A methionine on the target, a Transglycosylase SLT domain-containing protein from Acidithiobacillus, was the landmark of this site, with side chains from two helices of an 84-residue minibinder gathered around it. Beyond it ran a helical face rich in arginine, lysine and histidine. All structures and outcomes here were computed by modelling the complex and assessing its interface; none were measured.

Target sequence: MRPFLLRMAMIFTFSGVTGIANAATLDSQQNGILKEAVKVGQQIGIGLNLAGVVFQESSFGLQPNSPGHFGVGSVGYLAWTTVIARHPWLKPYFKHKNWASTLISDPSISLWVAGYYLQYCRQRAANWRQALLMYRYGCPQDQGMYPTRVKHRIAQIHGLLKVDYQP

Starting binder: MKLSEYEKEFRELFDSHPLPADPDFSAAMAEYFNGIERMIAVLKAAGIKEMDKDDPEYKRLSKINKKADDRFDRLVDEINRDYK

A model of the two together, with the target as the first chain:
């Protein structure tokens, strides 16, 4: 009982300090990707979930992807094939058959592919938590922190967008 | 999923993701973090090594955490109404 209460107090104190330091700075390239992710997400009906994923996966293009995943949304091969099969009008953008290189070099195409895959995950899932688990792990799971990470990123994005839209 | 992997994901999230500045998000996320830490401690004390959805203690603890997670989801849904 006592050690648990002490750990709870430490968690609250630590979390508050680091939150302030990380909220302040996106460079101009990151902001461009954020704005485009918001626009794409709105156009395909998934809201800020796309921007949240892109923030979590690559910090809007600033950070590297995990192995086998590419572009600002960290799209893997199976996600890419799913999107192309469902959206064949995207196929000409990959006519050299180098799907990973295209996603790395073209953030706009990368955002559309990630967006369509996230939308696909949402269509197959009961809720956004399950959709995000599917996006990250390739299958629905009850356990994992990825949805919490993305929801946290959406909260940060909300703060960023409120500042930018001052009339 | 192994409990050790789940705990590793929690530690990475806790260490790398500061609480949001918005007080409602901050409160919901802090409640969820405290719930996860409590669940990990109870499962470890019980000698459990797998996140087994059929385990009664896991089910009980997950139900408690779901309330905080649902609160966070509702806040996110409110934001998203402006972007649909």
């Amino acid at each position: 009982m006592r050690p648990f209460l002490l750990r709870m107090a430490m968690i609250f104190t630590f979390s508050g300090v680091t939150g302030i330091a990380n909220a302040a700075t996106l460079d101009s390239q990151q902001n461009g990707i954020l704005k485009e992710a918001v626009k794409v997400g709105q156009q395909i009906g998934i809201g800020l979930n796309l921007a949240g994923v892109v923030f979590q996966e690559s910090s809007f293009g600033l950070q590297p992807n995990s192995p086998g995943h590419f572009g600002v949304g960290s799209v893997g091969y199976l996600a890419w094939t799913t999107v192309i099969a469902r959206h064949p009008w995207l196929k000409p953008y990959f006519k050299h058959k180098n799907w990973a290189s295209t996603l790395i070099s073209d953030p706009s195409i990368s955002l559309w592919v990630a967006g369509y895959y996230l939308q696909y995950c949402r269509q197959r899932a009961a809720n956004w938590r399950q959709a995000l688990l599917m996006y990250r792990y390739g299958c629905p799971q009850d356990q994992g922190m990825y949805p919490t990470r993305v929801k946290h990123r959406i909260a940060q994005i909300h703060g960023l967008l409120k500042v930018d839209y001052q009339p | 999923m192994k409990l050790s992997e789940y705990e590793k994901e929690f530690r990475e999230l806790f260490d790398s993701h500061p609480l949001p500045a918005d007080p409602d998000f901050s409160a919901a996320m802090a409640e969820y973090f405290n719930g996860i830490e409590r669940m990990i401690a109870v499962l470890k004390a019980a000698g459990i090594k797998e996140m087994d959805k059929d385990d009664p203690e896991y089910k009980r603890l997950s139900k408690i955490n779901k309330k905080a997670d649902d609160r966070f989801d509702r806040l996110v849904d409110e934001i998203n109404r402006d972007y649909k």

Each step mutated the parent, meaning the best binder so far.

## Step 1: M1E, E37D, R38D

What happened to predicted binding with M1E, E37D and R38D was that it fell sharply. The binder's Met1 had rested on target Gln143, while Glu37 and Arg38 in helix 2 had no steady partners. The variant could not be placed reliably, so contacts could not show which mutation hurt.

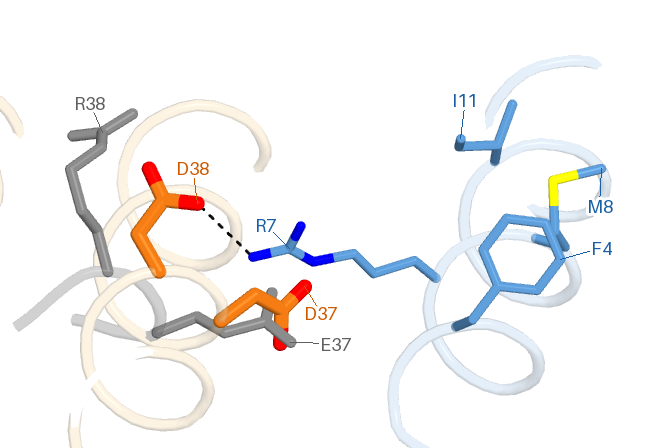
E37D and R38D with target Phe4, Arg7, Met8 and Ile11; old side chains are gray, new ones orange and target residues blue. In every panel, a dashed line is a polar contact in that particular model; the description keeps to bonds found in a majority of the models.

## Step 2: E9Q

As for E9Q, the binder was predicted to hold the target about as well as the parent, so the mutation was not kept. In helix 1, Glu9 and Gln9 both lay against target Met145, hydrogen-bonded to its backbone, and bonded to Arg149 through their own backbone. Those contacts apparently needed no negative charge.

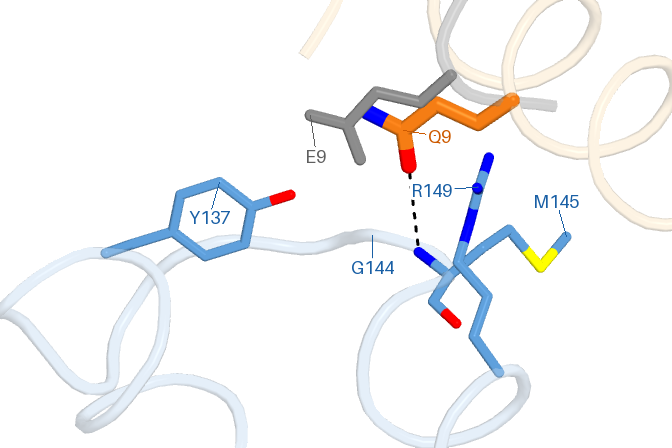
E9Q with target Tyr137, Gly144, Met145 and Arg149.

## Step 3: Y6T

For Y6T, the computed call was worse. Tyr6 in binder helix 1 had leaned on target Met145, and with threonine no dependable pose emerged. A short, branched side chain probably could not cover the methionine as a broad ring did.

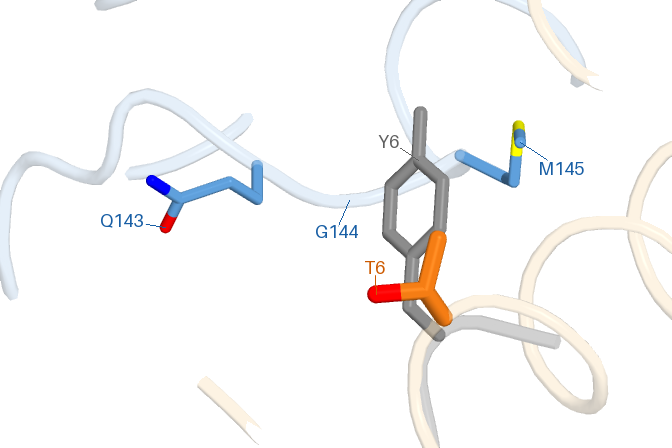
Y6T laid onto the parent's pose, with target Gln143, Gly144 and Met145.

## Step 4: E9F, P18A, E37D

Against the parent, E9F, P18A and E37D were predicted to make a poorer binder, and its placement was uncertain. Phenylalanine could not supply Glu9's hydrogen bond to the target's Met145 backbone. Alanine may also have loosened the loop where Pro18's backbone bonded to target His152, but no mutation was isolated.

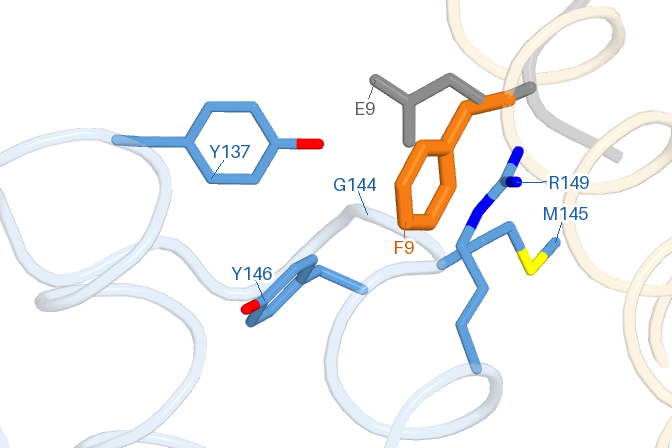
E9F laid onto the parent's pose, with target Met145, Tyr146 and Arg149.

## Step 5: L19M, F25V, N80D

With L19M, F25V and N80D, predicted binding stayed put. Binder position 19 still only grazed target His152, and the smaller Val25 kept little of the ring's contact with Ala155. Asp80 retained the hydrogen bond to the target's Leu48 backbone but stopped packing on Gly47. Binder Asp69 also lost its salt bridge to Lys151. The contacts did not explain why these losses cost so little.

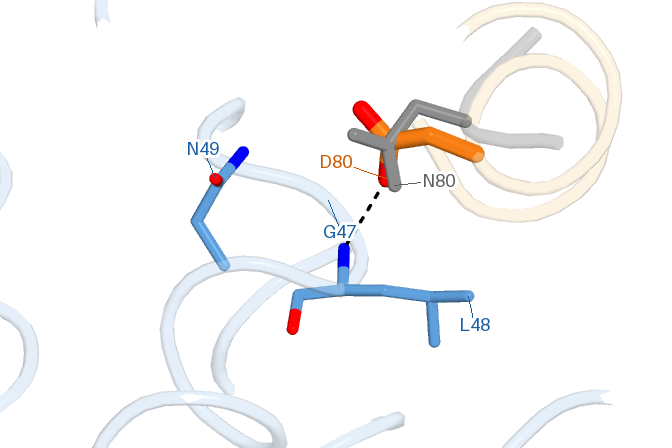
N80D with target Gly47, Leu48 and Asn49.

## Step 6: E9Y

Regarding E9Y, the binder was predicted to hold the target more loosely, with no trustworthy pose. Since glutamine had been tolerated, the likely trouble was fitting a bulky ring where a slimmer polar side chain had met target Met145.

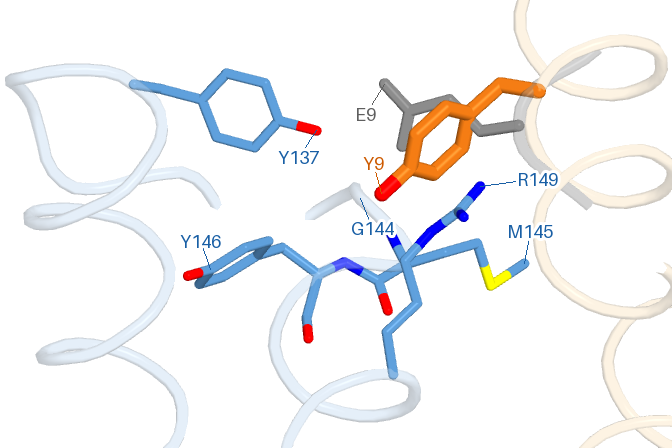
E9Y laid onto the parent's pose, with target Tyr137, Met145 and Arg149.

## Step 7: E9Y, A30L, N34A

The computed verdict on E9Y with A30L and N34A was far worse. Ala30 and Asn34 in binder helix 2 had made no lasting target contact, and the variant's position was unresolved. The drop exceeded that of E9Y alone, suggesting that one or both additions did further harm.

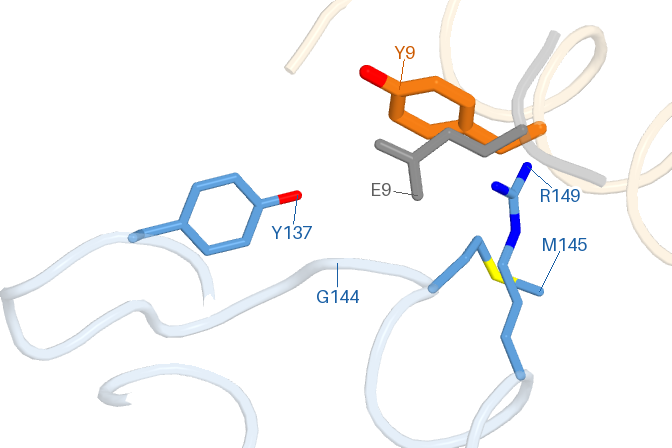
E9Y with target Tyr137, Gly144, Met145 and Arg149.

## Step 8: F14Y

Compared with the parent, F14Y was predicted to leave binding essentially unchanged. Neither ring at this helix 1 position engaged the target steadily, so the added hydroxyl presumably had little to offer. Elsewhere, binder Lys53 came to rest on target Asp142 without evident benefit.

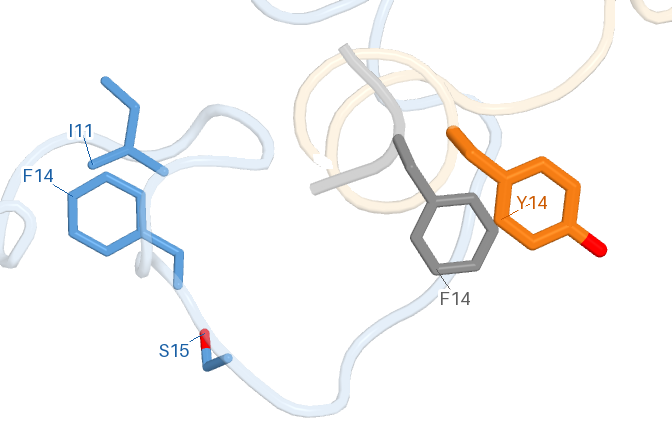
F14Y with the target's Ile11, Phe14 and Ser15.

## Step 9: D73E

What D73E did to predicted binding was leave it about level. Both acids reached from binder helix 3 to form a salt bridge with target Lys151, whose flexible side chain probably accommodated the extra length.

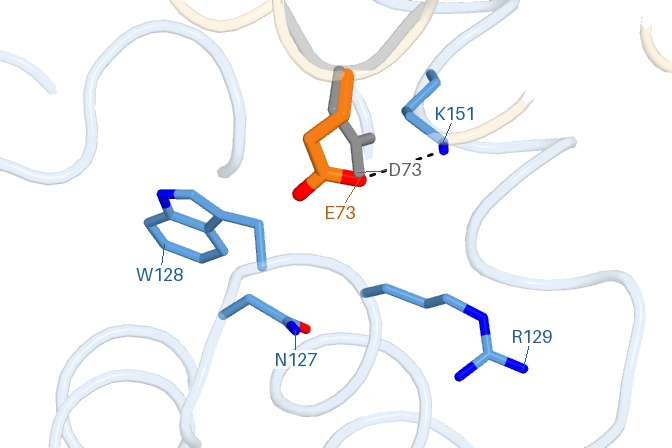
D73E with target Trp128, Arg129 and Lys151.

## Step 10: H17Y, I79M, Y83I

On H17Y, I79M and Y83I, the prediction was binding much like the parent's. Tyr17 preserved the histidine's packing against target His152 and Arg153, and its hydrogen bond to the latter. Met79 met target Leu48 and His158 as isoleucine had. Ile83 kept target Leu161 but lost Val38 and Leu48. The pose shifted, and new contacts, including binder Asp22 against His158, may have offset the losses.

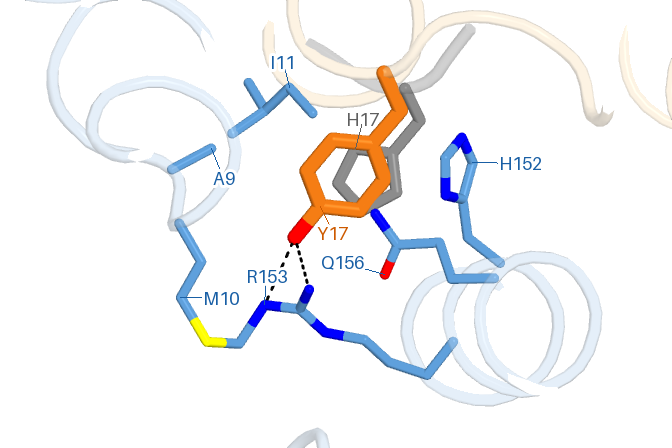
H17Y, with the parent laid onto the new pose, beside target His152, Arg153 and Gln156.

## Step 11: D15E

For D15E, the computed call was no real difference. Neither acid at this helix 1 position had a consistent target partner, and the charge was conserved. The starting design therefore remained the parent.

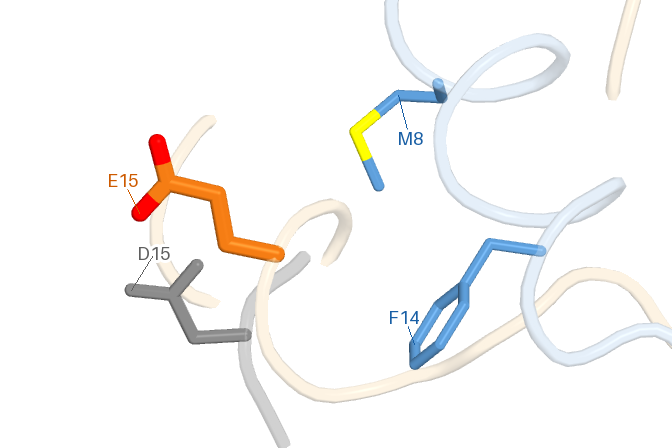
D15E with target Met8 and Phe14.

## Step 12: F33Y, K66D, K84Q

Against the parent, F33Y, K66D and K84Q were predicted to make a better binder, and all were carried forward. Phe33 in helix 2 had only brushed target Thr148, whereas Tyr33 packed against it and hydrogen-bonded to His152. In helix 3, the unpartnered Lys66 became an aspartate that formed a salt bridge with target Arg129, plausibly turning repulsion into attraction. Terminal Gln84 settled on target Gln42, which the lysine had scarcely reached.

The pose also moved. Binder Asp24 gained a hydrogen bond to His158 and a salt bridge to Lys162, while binder Glu12 lost its bridge to Arg149. No single mutation could be credited.

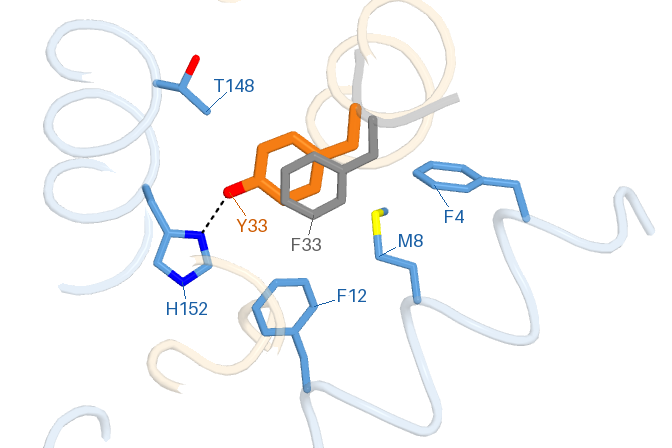
F33Y, with the parent laid onto the new pose, beside target Thr148 and His152.

## Step 13: D82R

With D82R, predicted binding went up, giving a new parent. Asp82 in helix 3 had lacked a stable contact, and Arg82 merely skimmed target His158. Binder Glu37 also picked up target Pro3. These small changes did not clearly explain the gain.

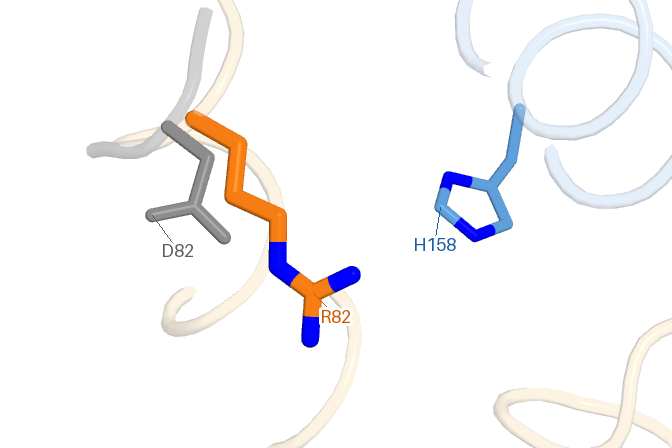
D82R with target His158.

## Step 14: D73H

As for D73H, the binder was predicted to grip more loosely, and the mutation was dropped. Asp73 had packed on target Trp128 and formed a salt bridge with Lys151. His73 touched and hydrogen-bonded to Lys151, but the bridge and the Trp128 contact vanished as the pose shifted. Given that glutamate had been tolerated earlier, negative charge seemed to be what mattered.

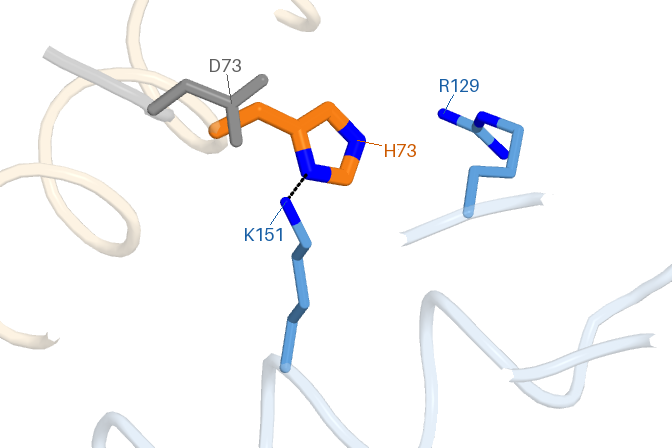
D73H, with the parent laid onto the new pose, beside target Arg129 and Lys151.

## Step 15: Y33F, N34D

The computed verdict on Y33F with N34D was better, and both were kept. In a shifted pose, the restored Phe33 still lay on target Thr148 but lacked the hydrogen bond to His152. Asp34 gave up the asparagine's packing against target Phe4 and Arg7. These losses did not account for the improvement, though they suggested that the tyrosine hydroxyl was dispensable.

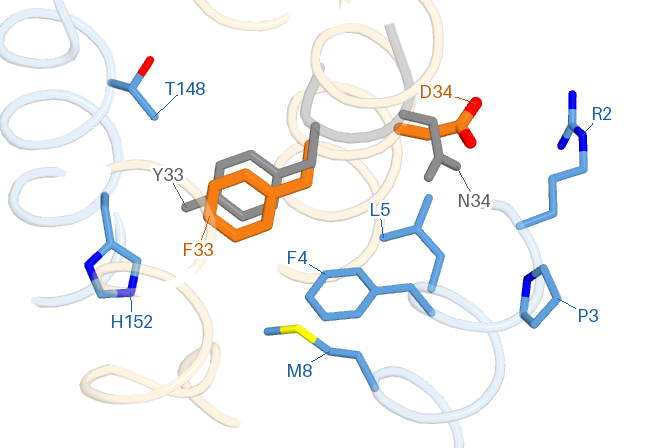
Y33F and N34D with target Phe4, Thr148 and His152.

## Step 16: F14L

Relative to the parent, F14L was predicted to strengthen binding, and it was carried forward. Neither side chain touched the target consistently, while binder Tyr6 and Leu13 lost their packing on Gln143 and Arg149, respectively. Leucine may have changed how helix 1 sat within the binder, but the contacts left the cause open.

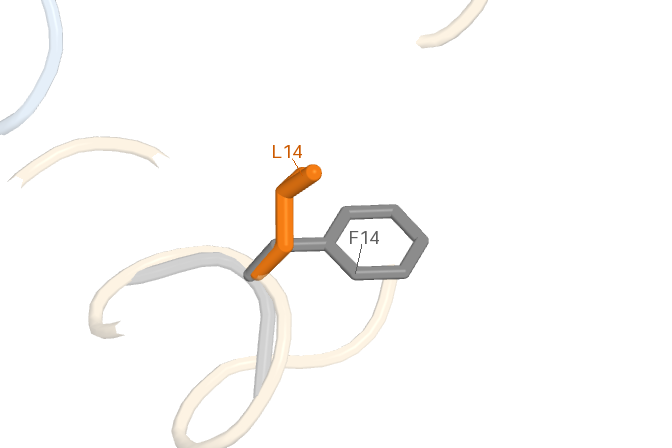
F14L, with the parent laid onto the new pose and no target residue near enough to draw.

## Step 17: F25Y, D66Y, Y83I

What happened with F25Y, D66Y and Y83I was a steep fall in predicted binding. Tyr25 kept the loop's packing on target Ala155 and His158. Tyr66, however, exchanged the salt bridge to target Arg129 for a glancing touch. Ile83 held target Leu48 and Tyr165 but lost Leu161, along with the packing and hydrogen bond to His158. The missing charge was a plausible cause. Y83I had been part of a neutral combination in step 10, though it may have cost more once Tyr83 engaged His158.

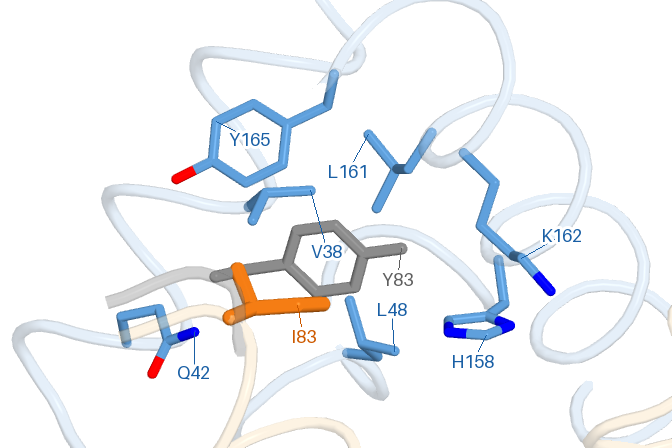
Y83I with target Leu48, His158, Leu161 and Tyr165.

## What the target wanted

The best design came from step 16 and was predicted to bind far better than the start. It carried F14L, N34D, K66D, D82R and K84Q.

Final binder: MKLSEYEKEFRELLDSHPLPADPDFSAAMAEYFDGIERMIAVLKAAGIKEMDKDDPEYKRLSKINDKADDRFDRLVDEINRRYQ

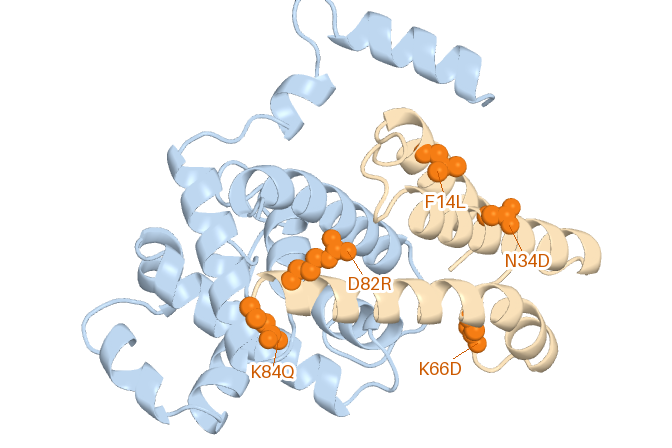
The final complex, with the target pale blue, the binder pale orange and side chains changed from the start as orange spheres.

The predictions favored covering target Met145 with the binder's Tyr6 and Phe10, alongside a slim polar residue, glutamate or glutamine, at position 9. They also favored acids at binder positions 66, 69 and 73, facing target Arg129 and Lys151, with the most direct evidence at 73.

In the final model, binder Met29, Tyr32 and Phe33 packed along the target's Thr148, Lys151 and His152. Farther along, binder Asp22 and Asp24 paired with Lys162, while Phe25 and Tyr83 brought rings against His158. Leu14 and Arg82 each improved predicted binding despite little direct contact.

The changes to avoid, by these predictions, were threonine at position 6, an aromatic ring at 9, loss of the acid at 73, and the combination of F25Y, D66Y and Y83I. The combinations altering Met1, Glu37 and Arg38, or adding A30L and N34A to E9Y, were also strongly disfavored.